# Designing a minibinder against the HTH-type transcriptional repressor FabR

Target sequence: FYRHFAELDELGLALVDEGGVALRQLMRQARKRIARNGSAISTSVDTFMEYLGNNSNLFRLMLRESTGVSKPFRTAIKAEIDHFVTELAADLARIADEENRPLSDSKLVADAMVTLVFNQGAEALDATPPEKEALKDKLKTELRMILVGSRTIARHKR

Starting binder: MKKISKKEIIEKLKKLAEKFEKEIEEIKKNGSGSSEFILLLYLLKPPIFFFKVVVKLLEKEDD

In silico complex, binder last:
């Protein structure tokens, strides 16, 4: 238990010292990729995987604590994941309706997407460069399938 | 290595999260109104999510 505190304090300090620089670099890369008019899904997956590669210790901590021995830590992580899924679901539902391409069960869509992203991110942590490229391609395809599949199901439930 | 308090770490992480949330809102305003673009925005949010997780864990440590 006390080991969690020391490691967490060190990580928190590192994020204060270096996290702002990393986030500024991420936003610059995201803006460049958006400006190139690339696929939004491809842009997002590439940007996410780049961030994980540069900040793997943070993601490893989160993965470890999400299934670790500290119930307060597991509960805190689950609460943030649930909040993230809820926000994504709300935005997807609103935009899908505005597009006149509604989704079937936007909460389930968001949950599935977040689950895939974190699972593929976990696999990428120890992956070789060729394995990372395959994981990125797989994730891009899976996210597109979920989005298209949800639209198709919504159309057939009339 | 800096010697700052846990409370100061929490405050600085919250400010960083707020700053980058605003940057994402700026990208949202100038972007498309498509579901694919919403996915883009949410795959840019994991760093902010991680900061918020660390803040919550540090706060639980204080309790």
């Amino acid at each position: 238990f006390y080991r969690h505190f020391a490691e967490l304090d060190e990580l928190g300090l590192a994020l204060v010292d270096e996290g702002g620089v990393a986030l500024r670099q991420l936003m610059r890369q995201a803006r460049k990729r958006i400006a190139r008019n690339g696929s939004a899904i491809s842009t997002s997956v590439d940007t996410f995987m780049e961030y994980l590669g540069n900040n793997s210790n943070l993601f490893r901590l989160m993965l470890r604590e999400s299934t670790g021995v500290s119930k307060p830590f597991r509960t805190a992580i689950k609460a943030e994941i649930d909040h993230f899924v809820t926000e994504l679901a709300a935005d997807l539902a609103r935009i899908a309706d505005e597009e006149n391409r509604p989704l079937s069960d936007s909460k389930l869509v968001a949950d599935a997407m977040v689950t895939l992203v974190f699972n593929q991110g976990a696999e990428a942590l120890d992956a070789t460069p060729p394995e990372k490229e395959a994981l990125k391609d797989k994730l891009k395809t899976e996210l597109r399938m979920i989005l298209v599949g949800s639209r198709t199901i919504a159309r057939h439930k009339r | 290595m800096k010697k700052i308090s846990k409370k100061e770490i929490i405050e600085k992480l919250k400010k960083l999260a707020e700053k980058f949330e605003k940057e994402i809102e700026e990208i949202k305003k100038n972007g498309s109104g498509s579901s694919e673009f919403i996915l883009l925005l949410y795959l840019l949010k994991p760093p902010i999510f991680f900061f918020k997780v660390v803040v919550k864990l540090l706060e639980k440590e204080d309790d």

All structures and binding effects here are computed predictions, not laboratory measurements.

## E23N + I24K + L43M

Q: How does the binder fare with E23N + I24K + L43M?

A: The calculation strongly disfavors this mutant and cannot place it confidently. In the starting design, binder Glu23 pairs with target Arg31, Ile24 rests on target Met27, and Leu43 sits against target Ser44, Val45, Phe48 and Val117. Removing a salt bridge and putting charge beside methionine may both hurt. The start remains the incumbent, the best design so far.

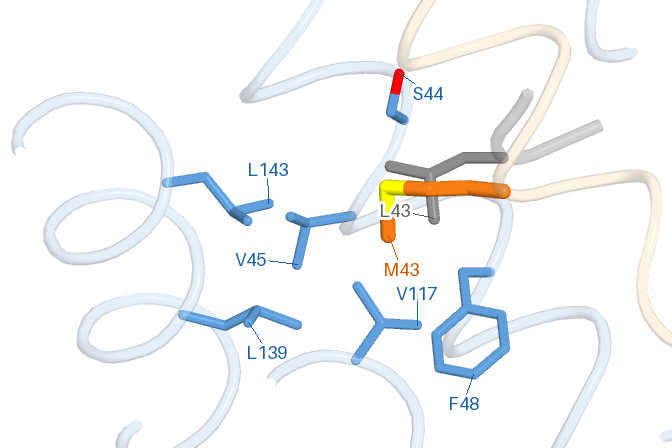
L43M near target Ser44, Val45, Phe48 and Val117, with the old side chain gray, the new one orange and target residues blue. In every panel, a dashed line is a polar contact in that particular model; the text goes by what most predictions agree on, which may be fewer bonds.

## L13M + L39Y + F50M

Q: What follows from L13M + L39Y + F50M?

A: The mutant is disfavored and set aside. Binder Met13 and Tyr39 keep their predecessors' contacts and reach further. Met50 retains target Leu58 and Met62 but trades Tyr51 and Phe59 for Leu61, Phe73 and Ile77. Lost aromatic packing may matter, as may a broken hydrogen bond from binder Ser35 to target Glu99.

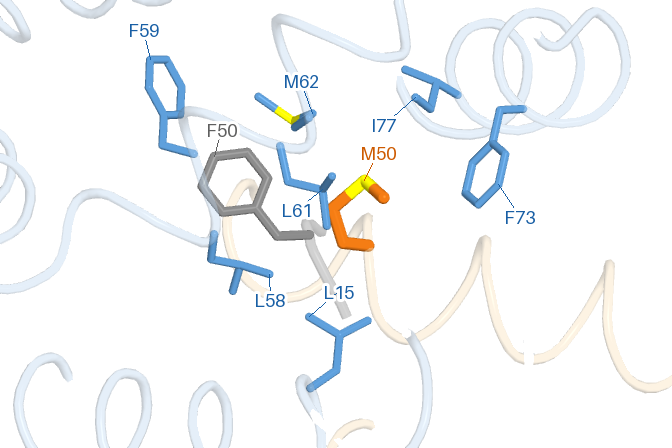
F50M among target Leu58, Phe59, Leu61, Met62, Phe73 and Ile77.

## K12Y + E23Y + I27V

Q: What does K12Y + E23Y + I27V do on the binder's first helix?

A: The calculation disfavors it, so the incumbent stays. Binder Tyr12 touches target Val16, as lysine does. Tyr23 turns the salt bridge with target Arg31 into a hydrogen bond, and Val27 moves from that arginine to target Ile34. Binder Glu36 also loses its pairing with target Arg101, so poorer charge matching may contribute.

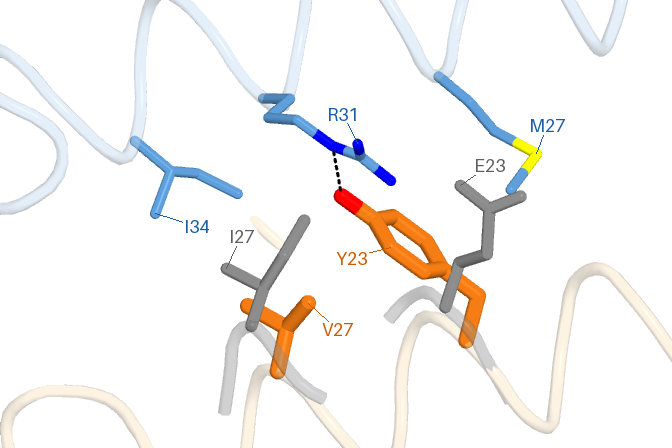
E23Y and I27V beside target Met27, Arg31 and Ile34.

## K28G + Y42D + L57I

Q: How is K28G + Y42D + L57I judged?

A: It is heavily disfavored and dropped, with no reliable pose. In the incumbent, binder Tyr42 lies against target Phe84 and Leu88 and hydrogen-bonds to Asp91 and the Glu87 backbone. Aspartate would bring negative charge to this acidic patch, while glycine removes binder Lys28's salt bridge to target Asp91. Binder Leu57, which touches target Leu8 and Phe73, changes too, so blame cannot be assigned.

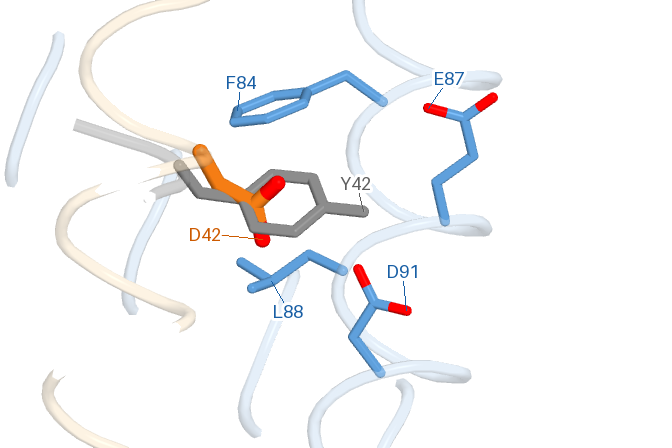
Y42D with target Phe84, Glu87, Leu88 and Asp91.

## I4V + E23Y + S35Y

Q: Where does I4V + E23Y + S35Y leave the design?

A: The calculation has no real preference, and the incumbent stands. The pose shifts, with binder Val4 still on target Leu13. Tyr35 gives up hydrogen bonds to target Glu99 but packs against Leu92, Ile95, Ala96 and Leu103 and bonds to the Arg101 backbone. That may offset binder Tyr23's loss of the salt bridge to target Arg31.

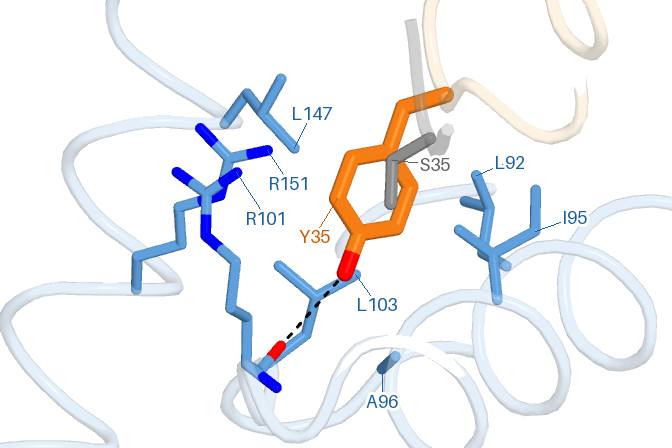
S35Y amid target Leu92, Ile95, Ala96, Arg101, Leu103 and Leu147.

## L13V + F49M + E61L

Q: What is the effect of L13V + F49M + E61L?

A: This mutant is neither favored nor disfavored, and is not adopted. Binder Val13 loses target Val16, while Met49 exchanges target Met62 and Phe84 for Phe118. Leu61 keeps target Phe5 and removes a negative charge near target Asp9. Reduced repulsion could balance the thinner packing.

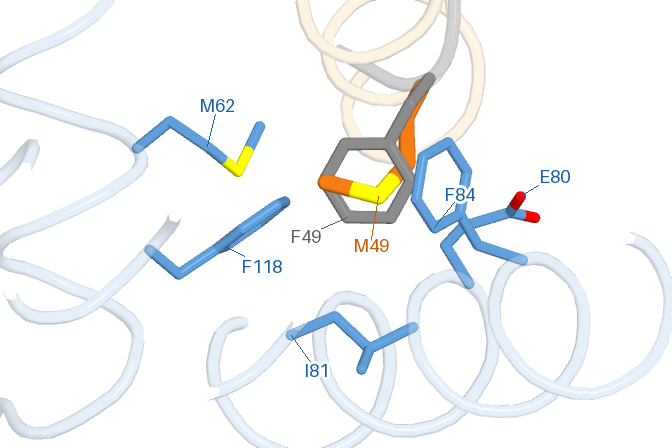
F49M near target Met62, Glu80, Ile81, Phe84 and Phe118.

## L16Y + I38D + K56E

Q: What happens with L16Y + I38D + K56E?

A: The calculation strongly disfavors it and finds no dependable complex, so it is discarded. Binder Leu16 only grazes the target, but Ile38 nestles against target Asp91, Leu92 and Ile95, and Lys56 pairs with target Glu80. The replacements at 38 and 56 would each set an acid against an acid, a plausible source of repulsion.

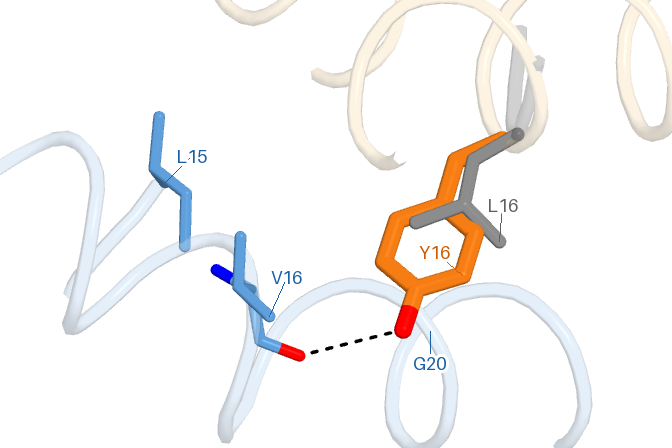
L16Y beside target Leu15, Val16 and Gly20.

## I4T + F20L + K45Y

Q: How does I4T + F20L + K45Y compare?

A: It is sharply disfavored, its placement is uncertain, and the incumbent remains. Binder Ile4 normally touches target Leu13, Phe20 covers target Leu23, Arg24 and Met27, and Lys45 pairs with target Glu87. The mutant reduces nonpolar surface at 4 and 20 and removes the charge at 45, any of which could matter.

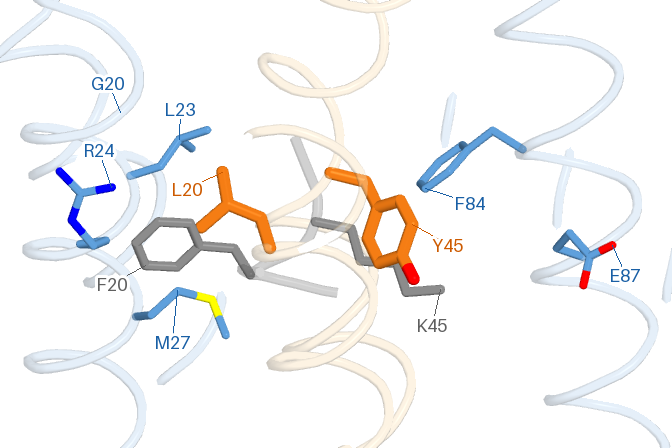
F20L and K45Y with target Leu23, Arg24, Met27, Phe84 and Glu87.

## E36H + I38H + L39F

Q: What comes of E36H + I38H + L39F, early in the second helix?

A: The calculation disfavors this mutant, and it is not kept. Neither binder histidine makes lasting contact, sacrificing Glu36's salt bridges to target Arg101 and Arg151 and Ile38's packing. Binder Ser35 also lets go of target Glu99. Phe39 newly reaches target Ser44, Val117 and Leu143, apparently without making up the loss.

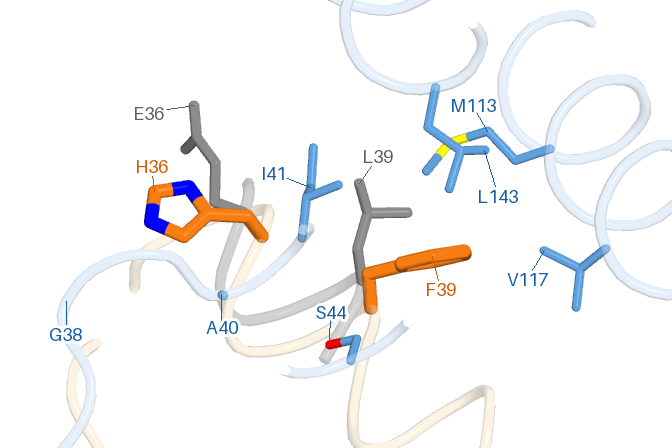
L39F and E36H near target Ile41, Ser44, Met113, Val117 and Leu143.

## L40F + K52R + K60I

Q: What does the calculation make of L40F + K52R + K60I?

A: It favors the mutant, which becomes the incumbent. Binder Phe40 keeps target Ile34, Thr43 and Ser44, trades Ala40 for Ala30, and adds a backbone hydrogen bond to Ser44. Ile60 contacts target Pro72 as well as Phe73, while Arg52, like lysine, only brushes target Glu80. Better nonpolar packing at 40 and 60 is a plausible explanation.

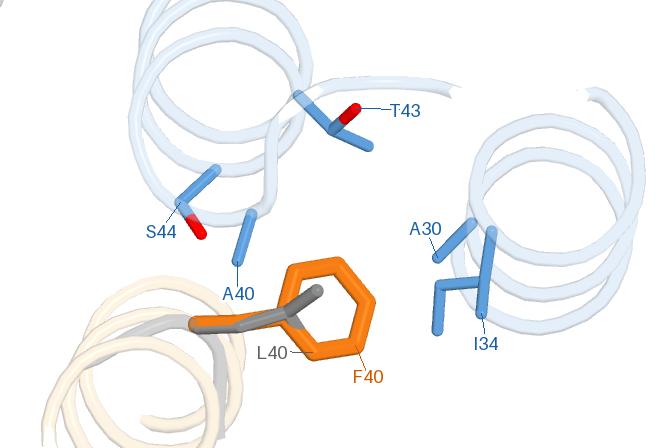
L40F among target Ala30, Ile34, Ala40, Thr43 and Ser44.

## F40L + L43V + E61A

Q: How does F40L + L43V + E61A perform?

A: It is disfavored, leaving the incumbent unchanged. Back as leucine, binder position 40 merely skims target Ala30. Val43 leaves target Ser44, Phe48 and Val117 for Leu26, Ala30 and Thr47, suggesting that smaller side chains seat this stretch differently. Binder Ala61 keeps target Phe5 and sheds the charge near Asp9.

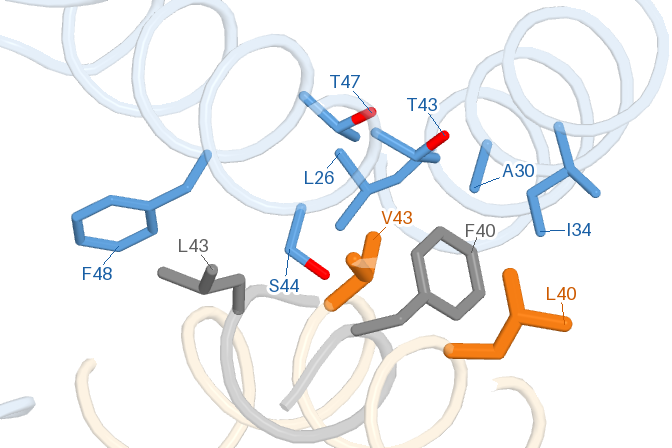
L43V and F40L with target Leu26, Ala30, Ile34, Ser44, Thr47 and Phe48.

## K28F + L57V + E61D

Q: What is the verdict on K28F + L57V + E61D?

A: The calculation disfavors it, and the incumbent holds. Binder Phe28 touches target Ile95 but forfeits the salt bridge to Asp91. Val57 adds target Pro72, and Asp61 stays on target Phe5. Binder Phe49 meanwhile loses target Met62 and Phe84. With gains and losses mixed, the contacts give no clear cause.

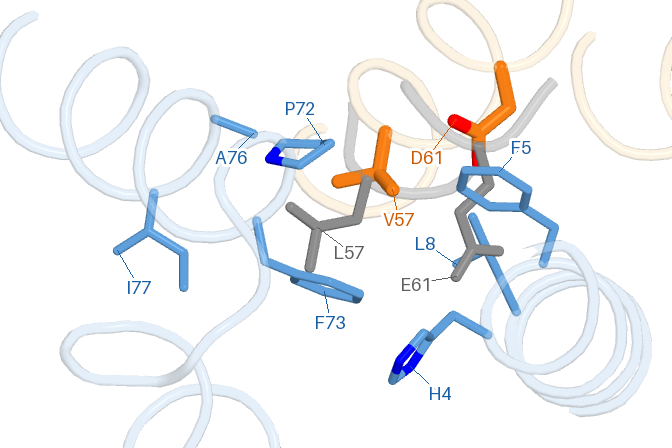
L57V and E61D near target Phe5, Leu8, Pro72 and Phe73.

## I24V + P46I + V54M

Q: How does I24V + P46I + V54M turn out?

A: This mutant is favored and takes over as incumbent. Binder Val24 preserves the contact with target Met27. Ile46 extends beyond target Phe48 to Phe84 and Phe118, and Met54 reaches past target Leu15 to Leu8, Leu11, Gly12 and Leu58. Both probably fill nonpolar space better, and removing proline may also steady the helix.

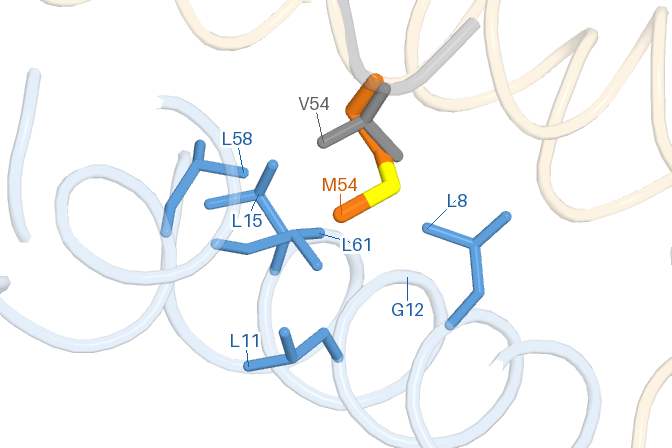
V54M among target Leu8, Leu11, Gly12, Leu15 and Leu58.

## K28G + L43K + F49M

Q: What results from K28G + L43K + F49M?

A: The calculation strongly disfavors it, so none of it carries forward. Binder Gly28 loses the salt bridge to target Asp91, and Met49 loses target Met62. Lys43 retains target Ser44 but leaves Phe48 and Val117, a nonpolar site likely to resist charge. Binder Ser35's hydrogen bonds to target Glu99 also disappear.

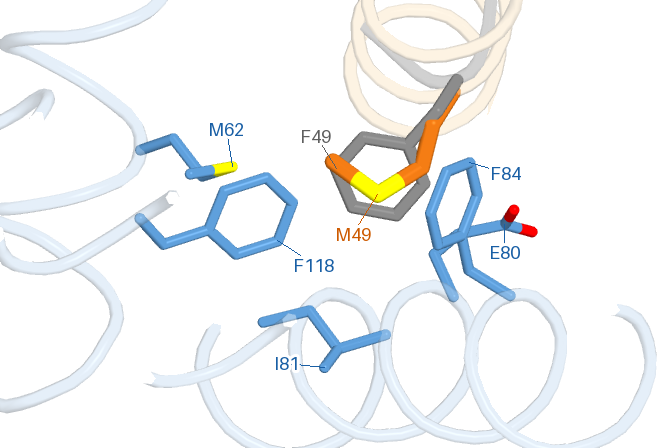
F49M with target Met62, Glu80, Ile81, Phe84 and Phe118.

## L39V + F49M + E61A

Q: Where does L39V + F49M + E61A land?

A: It is favored by the calculation and becomes the incumbent. Binder Val39 keeps target Ile41 and Met113 but loses Leu143, and Met49 retains only target Phe84 and Phe118. Ala61 stays on target Phe5, leaves Leu8 and removes the like charge near Asp9. Less repulsion may help, but the shrinking contacts do not explain the gain. F49M and E61A also occur in disfavored mutants, so context appears important.

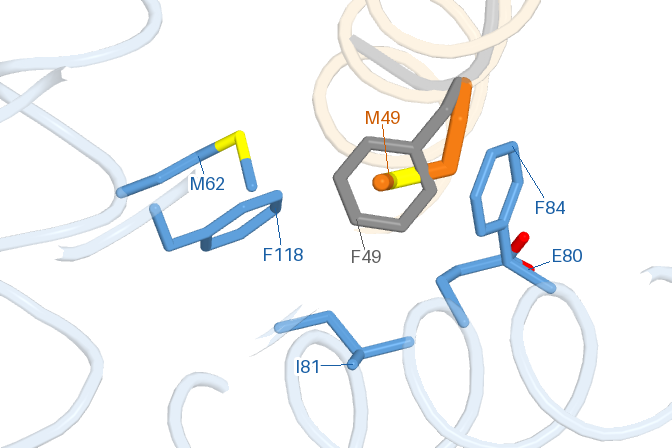
F49M beside target Met62, Glu80, Ile81, Phe84 and Phe118.

## E36D + Y42M + F51T

Q: What does E36D + Y42M + F51T bring?

A: The mutant is disfavored and left behind. Binder Asp36 pairs with target Arg144 instead of Arg101 and Arg151. Met42 still packs against target Phe84 and Leu88 but lacks tyrosine's hydrogen bonds. Thr51 largely vacates the surface formed by target Leu15, Gly19 and Leu23. Losing these aromatic anchors probably contributes.

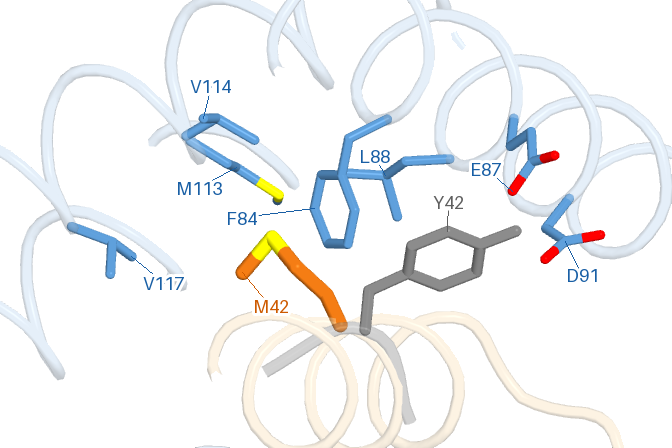
Y42M near target Phe84, Glu87, Leu88, Asp91 and Met113.

## L44Q + K45R + F50Y

Q: How does the binder respond to L44Q + K45R + F50Y?

A: The calculation disfavors this mutant, and the incumbent stays, although binder Arg45 gains a salt bridge to target Glu87. Gln44 leaves target Leu26 and Ala30 for Thr47, while Tyr50 keeps phenylalanine's contacts with target Leu58, Phe59 and Met62. Putting polar groups into these greasy sites may cost more than the salt bridge returns.

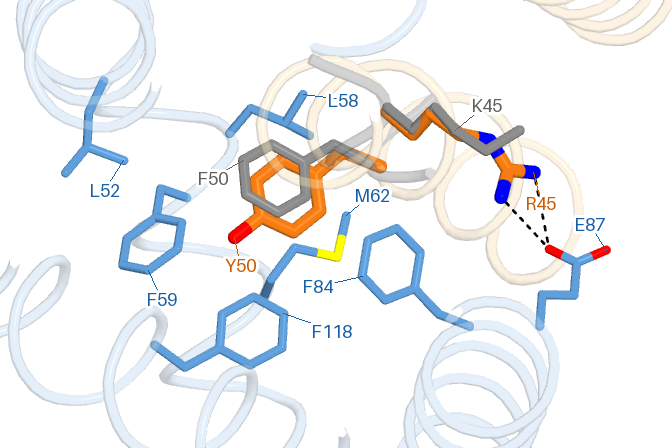
F50Y and K45R with target Leu58, Phe59, Met62, Phe84 and Glu87.

## The resulting design

The best design carries I24V + L39V + L40F + P46I + F49M + K52R + V54M + K60I + E61A. The calculation strongly favors it over the start and models its interface confidently.

Its sequence: MKKISKKEIIEKLKKLAEKFEKEVEEIKKNGSGSSEFIVFLYLLKIPIMFFRVMVKLLEIADD

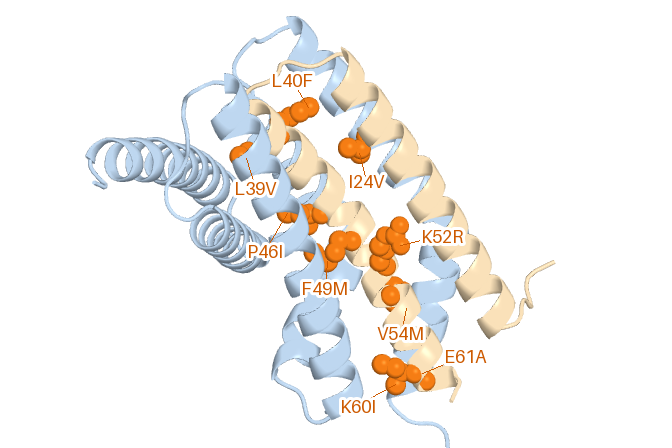
The final complex, with the target pale blue, the binder pale orange and side chains that differ from the start as orange spheres.

## What FabR wants from a binder

Because replacements come in groups, preferences at single positions are inferences. The predictions favor a largely nonpolar second helix: binder Phe40 against target Ala30 and Ile34, Ile46 among target Phe48, Phe84 and Phe118, Met54 against target Leu8, Leu11 and Leu15, and Ile60 on target Pro72 and Phe73. They also favor keeping binder Ile38, Leu43, Leu44, Phe50, Phe51 and Leu57, with Phe20 on the first helix. Bigger is not always better, since the best design has valine at 39 and methionine at 49.

The favored polar anchors are binder Tyr42, hydrogen-bonded to target Asp91 and the Glu87 backbone, and Glu36, paired with target Arg101 and Arg151. Binder Glu23's salt bridge to target Arg31 is retained but appears replaceable, and a neutral residue seems to suit position 61 near target Asp9.

The predictions argue against acids facing target Glu80, Glu87 or Asp91, polar or charged groups at binder positions 38, 43, 44 and 50, and giving up the aromatic rings at 20, 40, 42, 50 and 51.